# Side chains at the interface of a minibinder and an acyl-CoA thioester hydrolase

Our target is an acyl-CoA thioester hydrolase of the YbgC/YbaW family, from Actinomycetota.

Target sequence: MGGAPELGRVSGRRPPFKYSALTRVWFSDTDAQGVVYYGRYLPYFDHARTEYHRHLGTLSVAGAEFVMRASAVEYHAPARFDDLLECFVRISRLGHTSVTYDCAAYRLPDDVLMVTATQTLVLVDPVARRPTPIPESARAPIRAFEGVDLAE

The site combines a loop near the target's N-terminus, helical stretches from the middle and end of the chain, and a C-terminal loop. Facing it is a helical minibinder of 71 residues.

Starting binder sequence: GKEEEKAKKKEVKDLYHEIFALAIELFEKWGGKGKEEFFEILVPLFEAAEAMDLDKLREIREDLKEMIKNA

Computed backbone of the complex, before any changes:
Amino acid sequence: MGGAPELGRVSGRRPPFKYSALTRVWFSDTDAQGVVYYGRYLPYFDHARTEYHRHLGTLSVAGAEFVMRASAVEYHAPARFDDLLECFVRISRLGHTSVTYDCAAYRLPDDVLMVTATQTLVLVDPVARRPTPIPESARAPIRAFEGVDLAE
Amino acid sequence: GKEEEKAKKKEVKDLYHEIFALAIELFEKWGGKGKEEFFEILVPLFEAAEAMDLDKLREIREDLKEMIKNA
């Protein structure tokens, strides 16, 4: 499972974020007004969160998976076809069964803040489809990576 | 007192982030390889920051600067 190439990278450019992934805006992402359809930012953040967990080795946690419970998105500026977005992701809080992420997408190279999100995901047993406690095997690498910026 | 503790907390947090940026620089010089070694740096960094141990943090900073120089 580990050792696969990673599409994101560690980054100290925007503390407290420590990780980002690049996404290019495709023509099919845009609406009739030439800007990214607002729901399309969720897949961009999904990509960043997936690469984040690949980096930590926590994509699969004891056979459980993270499932979206809530996503709150704020739109600061519209992205357009062919914009390059640097999508930052961090875990801001670890609960008993839940994880809260902060996400921020910046346009490169001018570093304009485009979109931010706060997302709550829940670790779920895929067979029972019930929330399951986040095990130490996931907590430890998250704690090591996020450090003093993590609320537990 | 209270002002001194607040100043120390700020210094620890600022230094922690400075050191984390150095750790990233080193990881990038390894070509993004050596993930285990990277996390081995992060654990004592976090522990020193949690303990508010400025002397240890400064030691880690200088060690990382030397490693970057030699990478």

Every complex here is a computed model, and every binding outcome is a prediction drawn from those models rather than a measurement.

At the start, the binder's helix 1 presents Y16, H17, F20, I24 and F27, mostly to target loop residues such as V10, S11, K18 and G147 to D149. Its helix 2 presents K35, F38, F39, L42 and F46, mostly to the target's helices around H55 and F145. Each mutant is made from, and compared with, the best design so far, which we call the parent. All mutations are in the binder.

## I24F

Is predicted binding lost with I24F?

Result: Yes, predicted binding declines. In the parent, I24 on helix 1 rests against the target's loop residues V10 and S11. With phenylalanine there, the binder cannot be placed reliably, so we have no new contacts to read. The larger, rigid ring may need more room than the loop leaves. I24 stays for this round.

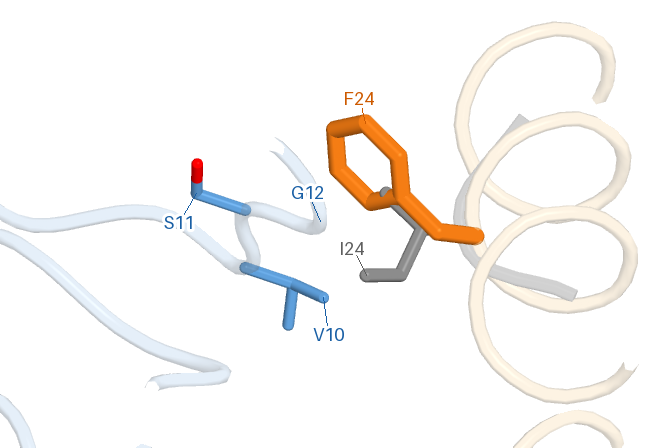
I24F beside target V10, S11 and G12, with the old side chain in gray, the new one in orange and target residues in blue. Here and below, any dashes link polar atoms that lie close in one sampled model; a bond that most other predictions lack is treated as absent in the text.

## F38I

Is the binder predicted to bind the target better with F38I?

Result: No, worse. F38 on helix 2 touches target V10 and F145, hydrophobic residues from opposite ends of the chain. The isoleucine mutant has no dependable pose. Isoleucine is also hydrophobic, so the loss suggests that the ring's reach and flat shape matter. We keep F38.

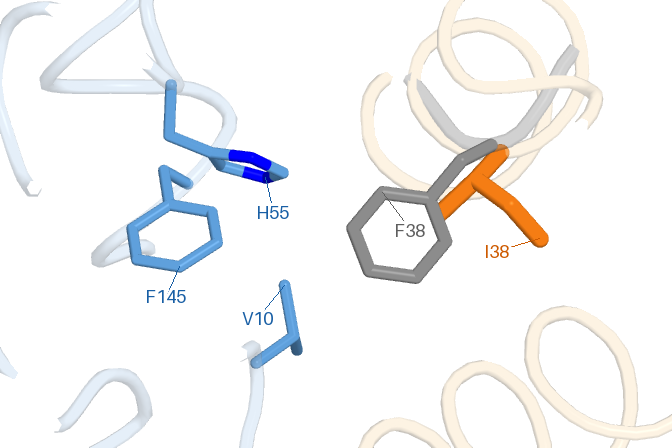
F38I with target V10, H55 and F145.

## K56R

Would you expect K56R to make this a better or a worse binder?

Result: Neither; it stays comparable in the prediction. Binder position 56 lies on helix 3, where neither lysine nor arginine makes lasting contact with the target. A swap that keeps the positive charge away from the interface presumably has little to act on. The parent is unchanged.

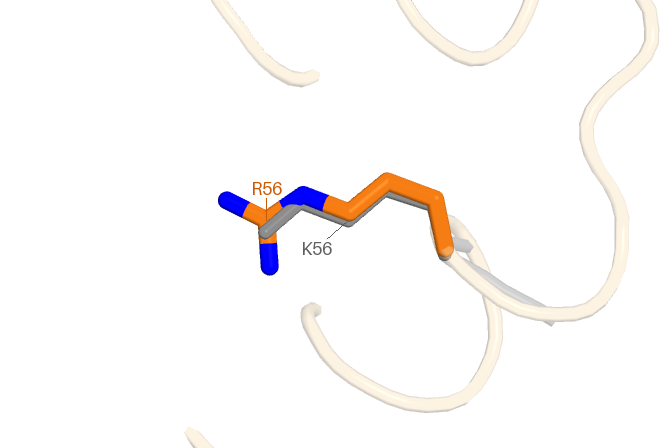
K56R, with no target residue near enough to draw.

## F46Y

Does F46Y cost the design any predicted binding?

Result: No, predicted binding is gained. On helix 2, both the old phenylalanine and the new tyrosine lie against target R143 and G147, while binder F39 picks up a contact with target P141. Tyrosine keeps the ring and adds a hydroxyl, which may suit the polar surroundings of an arginine and a loop backbone. No new hydrogen bond appears, however, so the contacts explain the gain only partly. Y46 is carried forward.

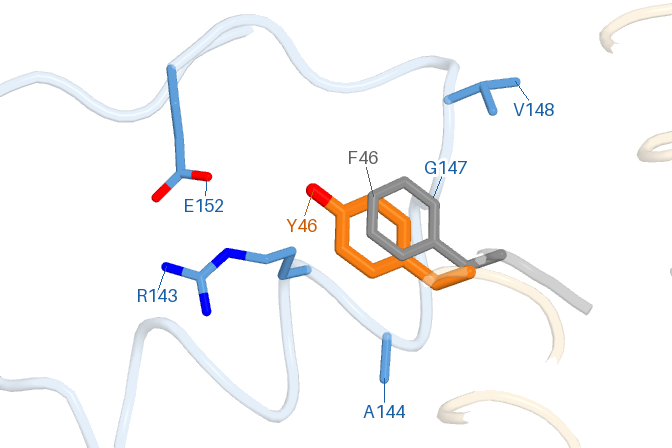
F46Y among target R143, A144, G147, V148 and E152.

## Y16I

Does the modeled binder bind better with Y16I?

Result: No, it is predicted to bind far worse. Y16 on helix 1 lies against target K18, G147 and V148, whereas the mutant has no trustworthy placement. A flat ring can spread across a loop surface, and short, branched isoleucine probably cannot cover the same ground. Y16 stays.

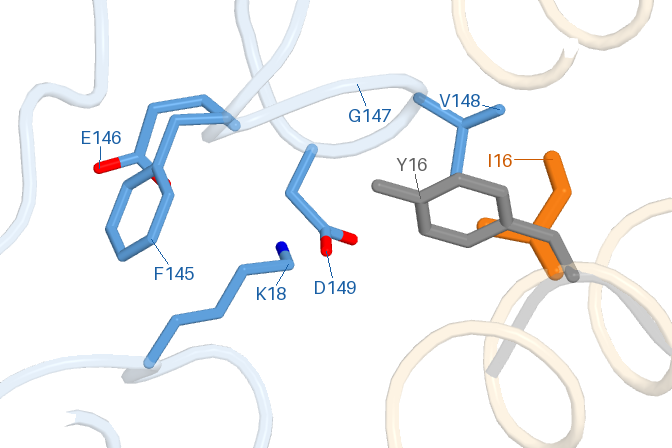
Y16I overlaid on the parent's pose, near target K18 and F145 to D149.

## Y16H

What is your forecast for Y16H, a better binder or a worse one?

Result: Neither; predicted binding stays comparable. Histidine keeps tyrosine's contacts with target G147 and V148 but gives up the one with K18. Set beside isoleucine, this suggests that a flat aromatic ring matters more here than hydrophobicity, and that reaching target K18 is dispensable. With no gain, the parent keeps Y16.

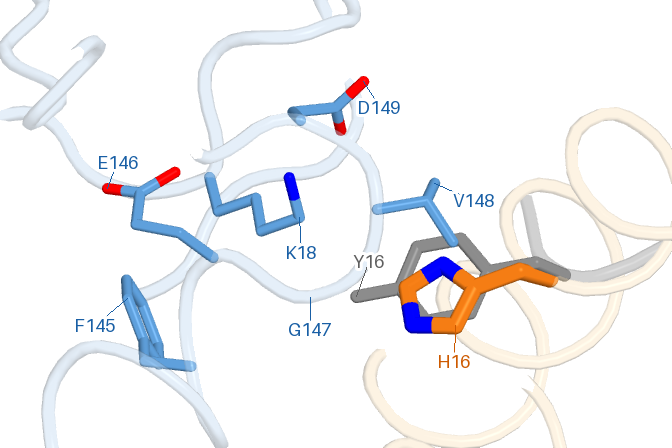
Y16H beside target K18 and F145 to D149.

## Y16M

Is binding lost in the model with Y16M?

Result: Yes, predicted binding declines sharply. Where tyrosine meets target K18, G147 and V148, methionine yields no reliable complex to inspect. It offers length and flexibility but has no ring. Both aliphatic replacements fare badly while histidine is tolerated, which strengthens the inference that this position needs an aromatic shape. We retain Y16.

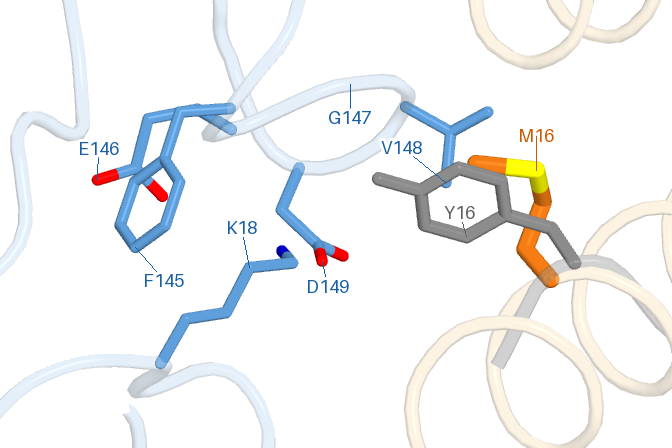
Y16M laid onto the parent's pose, with target K18 and F145 to D149.

## I24V

Should we expect the binder to bind better with I24V?

Result: Yes, far better in the prediction. In the current parent, I24 touches only target V10. Valine, one carbon smaller, touches both V10 and S11. Along helix 1, binder H17 gains a contact with target P15, and binder F20 with target G12. In exchange, binder Y16 leaves target G147, and binder K35 loses a hydrogen bond to the backbone of target R54.

How can a smaller side chain touch more? A plausible reading is that less bulk lets the helix settle closer to the target's N-terminal loop. V24 joins Y46 in the new parent.

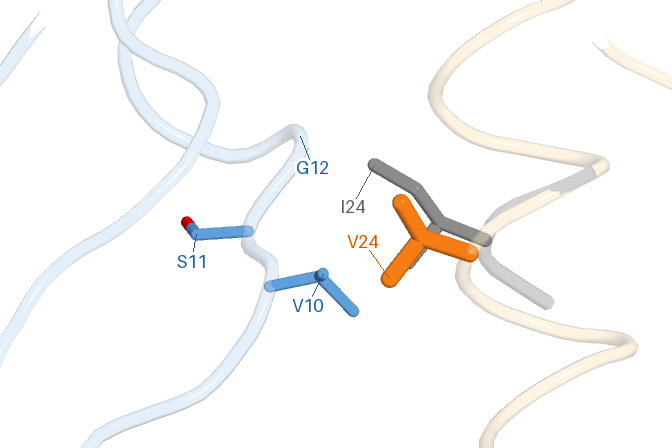
I24V next to target V10, S11 and G12.

## V24A

Can you judge whether V24A gives a better or a worse predicted binder?

Result: A better binder, as modeled. Alanine holds valine's contacts with target V10 and S11 using only a methyl group, and binder F20 now reaches V10 as well. This fits the idea of a close approach between helix and loop. Alanine also favors helices more than valine does, which may contribute. A24 is carried forward with Y46.

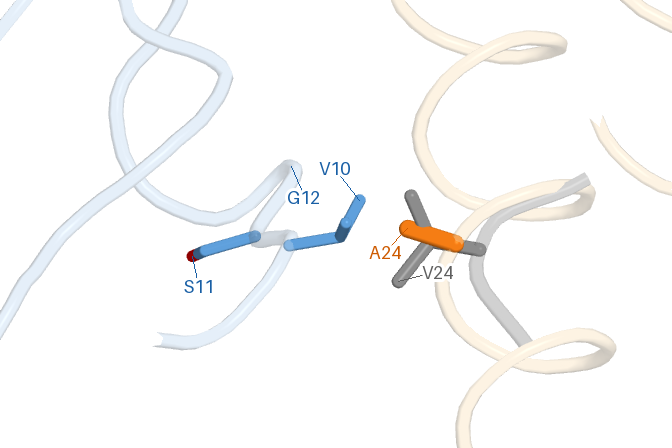
V24A next to target V10, S11 and G12.

## F20W

Is predicted binding lost with F20W?

Result: No, it is preserved. F20 on helix 1 nestles among target V10, G12, K18 and F145. Tryptophan keeps all of these and adds a hydrogen bond to the backbone of F145, but binder A24 loses touch with target V10. The new bond and the cost of fitting a larger ring may cancel out. The parent keeps F20.

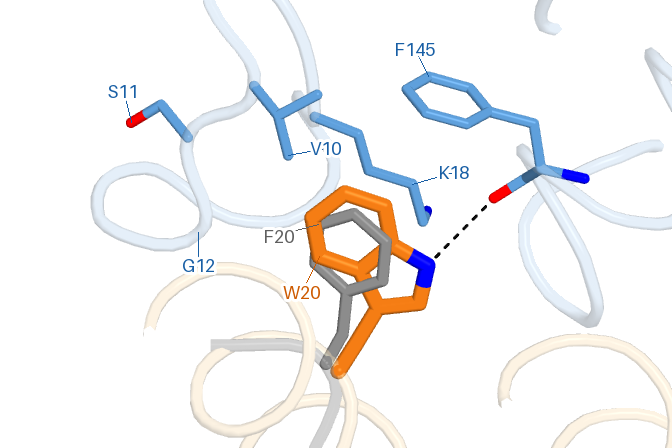
F20W among target V10, S11, G12, K18 and F145.

## A24E

Does A24E improve the binder's predicted hold on the target?

Result: No, it makes it far worse. Like alanine, glutamate touches target V10 and S11, and it adds a hydrogen bond to the backbone of G12. Binder Y16 and F39 even gain contacts with target G147 and H55, respectively. But look along helix 1: binder F20 and A21 both lose target G12, and binder H17 no longer nestles against target D149.

The long, charged side chain probably disturbs the close fit, and a carboxylate is costly to pull out of water. A new hydrogen bond alone is a poor guide to the outcome. A24 stays.

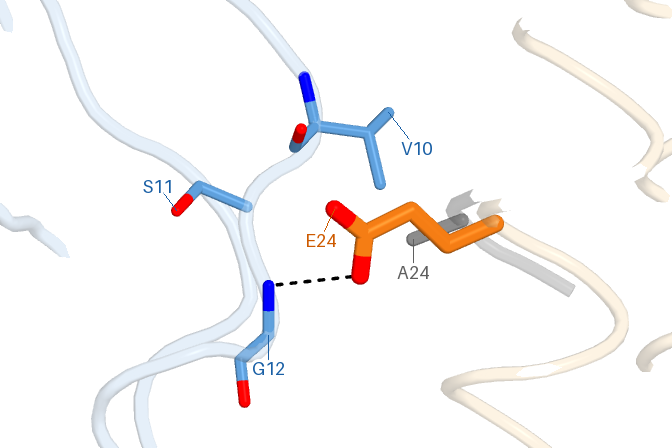
A24E with target V10, S11 and G12.

## E50D

Would you call E50D a change for the better or for the worse?

Result: Neither; computed binding stays comparable. E50 on helix 2 leans on target V148, which the shorter aspartate only grazes. The negative charge is retained, and the contact appears to contribute little. We keep E50.

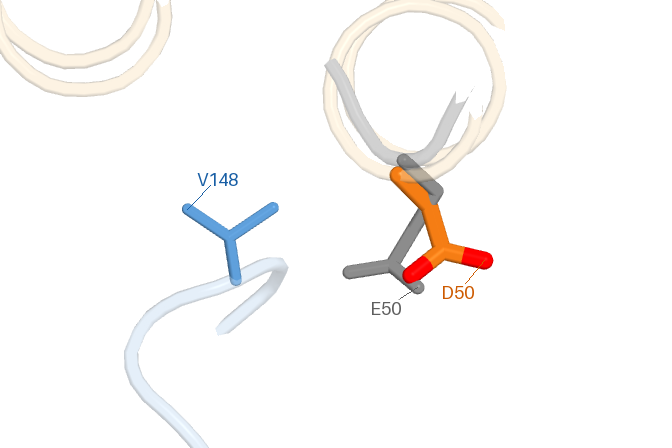
E50D beside target V148.

## F20I

Does modeled binding fall with F20I?

Result: Yes, it is predicted to fall steeply. The parent's ring links target V10, G12 and K18 in the N-terminal loop with F145 in a helix. With isoleucine, the binder's position becomes uncertain. Since tryptophan is tolerated, the likely requirement is a broad aromatic surface that spans these parts of the site. F20 remains.

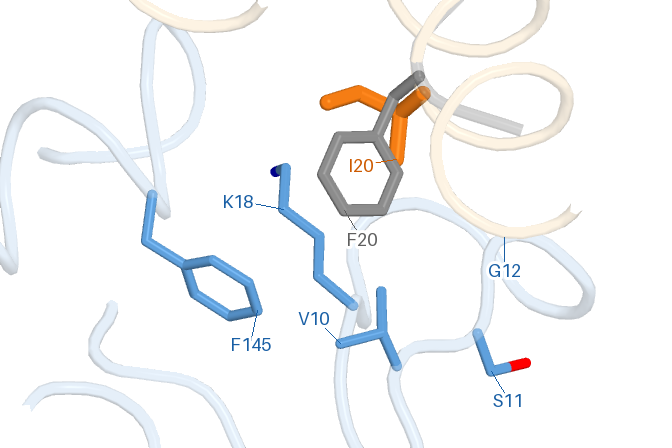
F20I overlaid on the parent's pose, with target V10, S11, G12, K18 and F145.

## K35I

Is the binder expected to bind better with K35I?

Result: No, worse. K35 on helix 2 forms a salt bridge with target E6, donates a hydrogen bond to the backbone of target H55, and rests against that histidine. Isoleucine still touches H55 but can make neither polar interaction. Lysine's charged tip therefore seems to be the valuable part, and K35 stays.

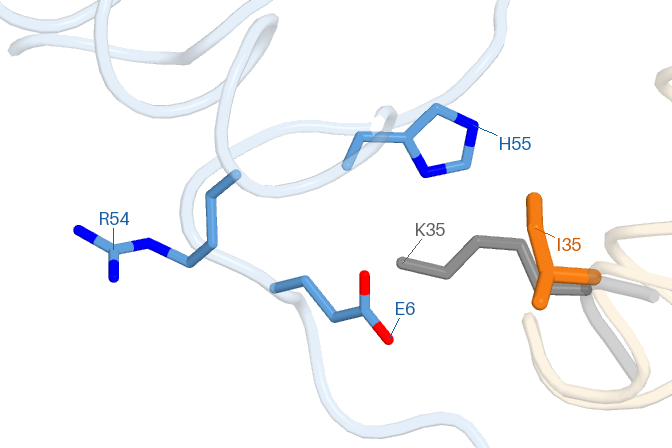
K35I with target E6, R54 and H55.

## F20E

How would you assess F20E, as a better or a worse binder?

Result: A far worse binder, by prediction. Phenylalanine's contacts with target V10, G12, K18 and F145 give way to a complex too uncertain to interpret. You might imagine glutamate pairing with target K18, but the mutation removes the ring and would put a charge beside hydrophobic V10 and F145, which probably outweighs any attraction. We keep F20.

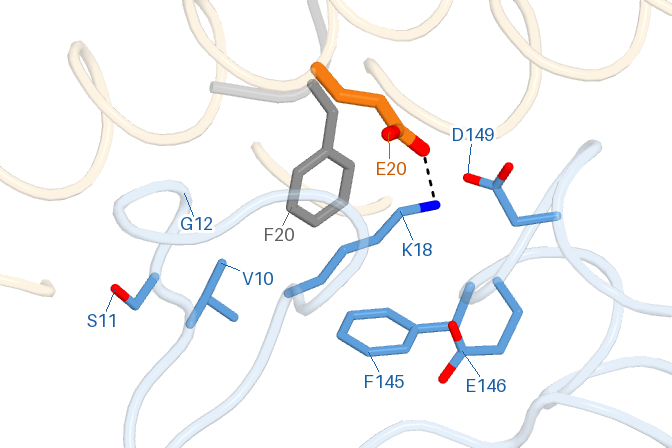
F20E laid onto the parent's pose, near target residues including V10, G12, K18 and F145.

## H17L

Is any predicted binding lost with H17L?

Result: Yes, a great deal. H17 on helix 1 touches target P15 and D149 and forms a hydrogen bond with D149. Leucine keeps only P15, and binder A21 loses target G12. A new salt bridge from binder E28 to target R9 and a contact from binder L42 to target A144 do not make up the difference. The likely cause is that nonpolar leucine cannot partner the aspartate. H17 is retained.

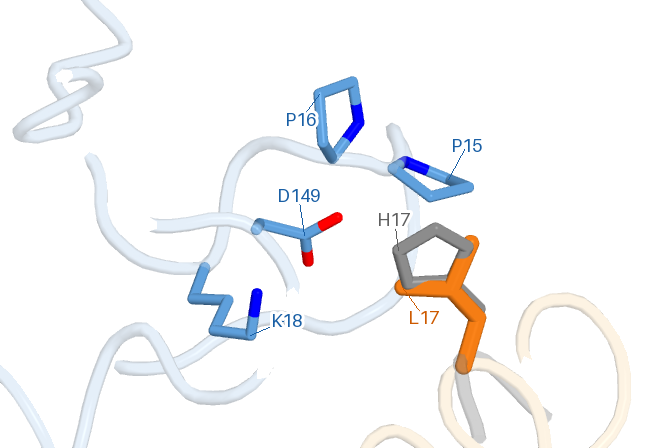
H17L among target P15, P16, K18 and D149.

## A24Y

Does the binder bind better in the model with A24Y?

Result: No, it is predicted to bind far worse. Alanine fits against target V10 and S11, while the tyrosine mutant has no credible pose. As with phenylalanine and glutamate, the simplest inference is that a large side chain crowds the target's loop. The parent keeps A24.

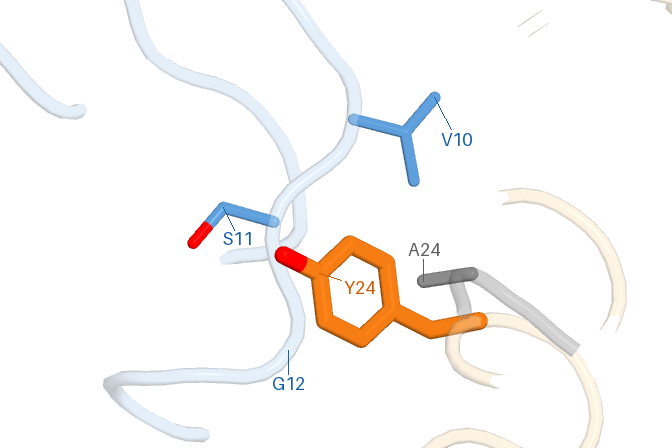
A24Y beside target V10, S11 and G12.

## The resulting design

The best design in the series differs from the start by I24A and F46Y. It is predicted to bind far better than the starting binder, and its interface is modeled with confidence.

Final binder sequence: GKEEEKAKKKEVKDLYHEIFALAAELFEKWGGKGKEEFFEILVPLYEAAEAMDLDKLREIREDLKEMIKNA

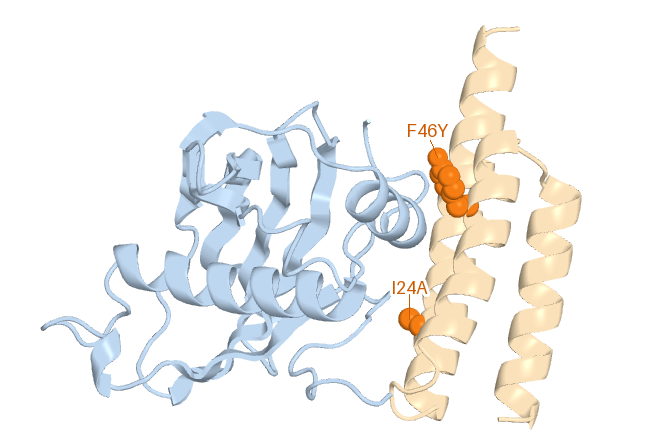
The whole final complex, with the target in pale blue, the binder in pale orange and the side chains that differ from the start as orange spheres.

## What does this target want from a binder?

On the binder's helix 1, the predictions favor a small side chain at position 24, facing target V10 and S11, with alanine the best of those tried. They favor aromatic rings nearby: tyrosine or histidine at 16, against target V148, and phenylalanine or tryptophan at 20, between target V10 and F145. At 17 they favor histidine, which can form a hydrogen bond with target D149.

On helix 2, they favor lysine at 35 for target E6 and the H55 backbone, phenylalanine at 38 for target V10 and F145, and tyrosine at 46 beside target R143 and G147. Binder K13, A21, F27, F39 and L42 also touch the target, but their preferences are untested. Conservative swaps at binder positions 50 and 56 make little difference.

The predictions argue against bulk at 24, replacing the rings at 16, 20 or 38 with nonaromatic side chains, and trading the polar groups at 17 and 35 for plain hydrocarbon.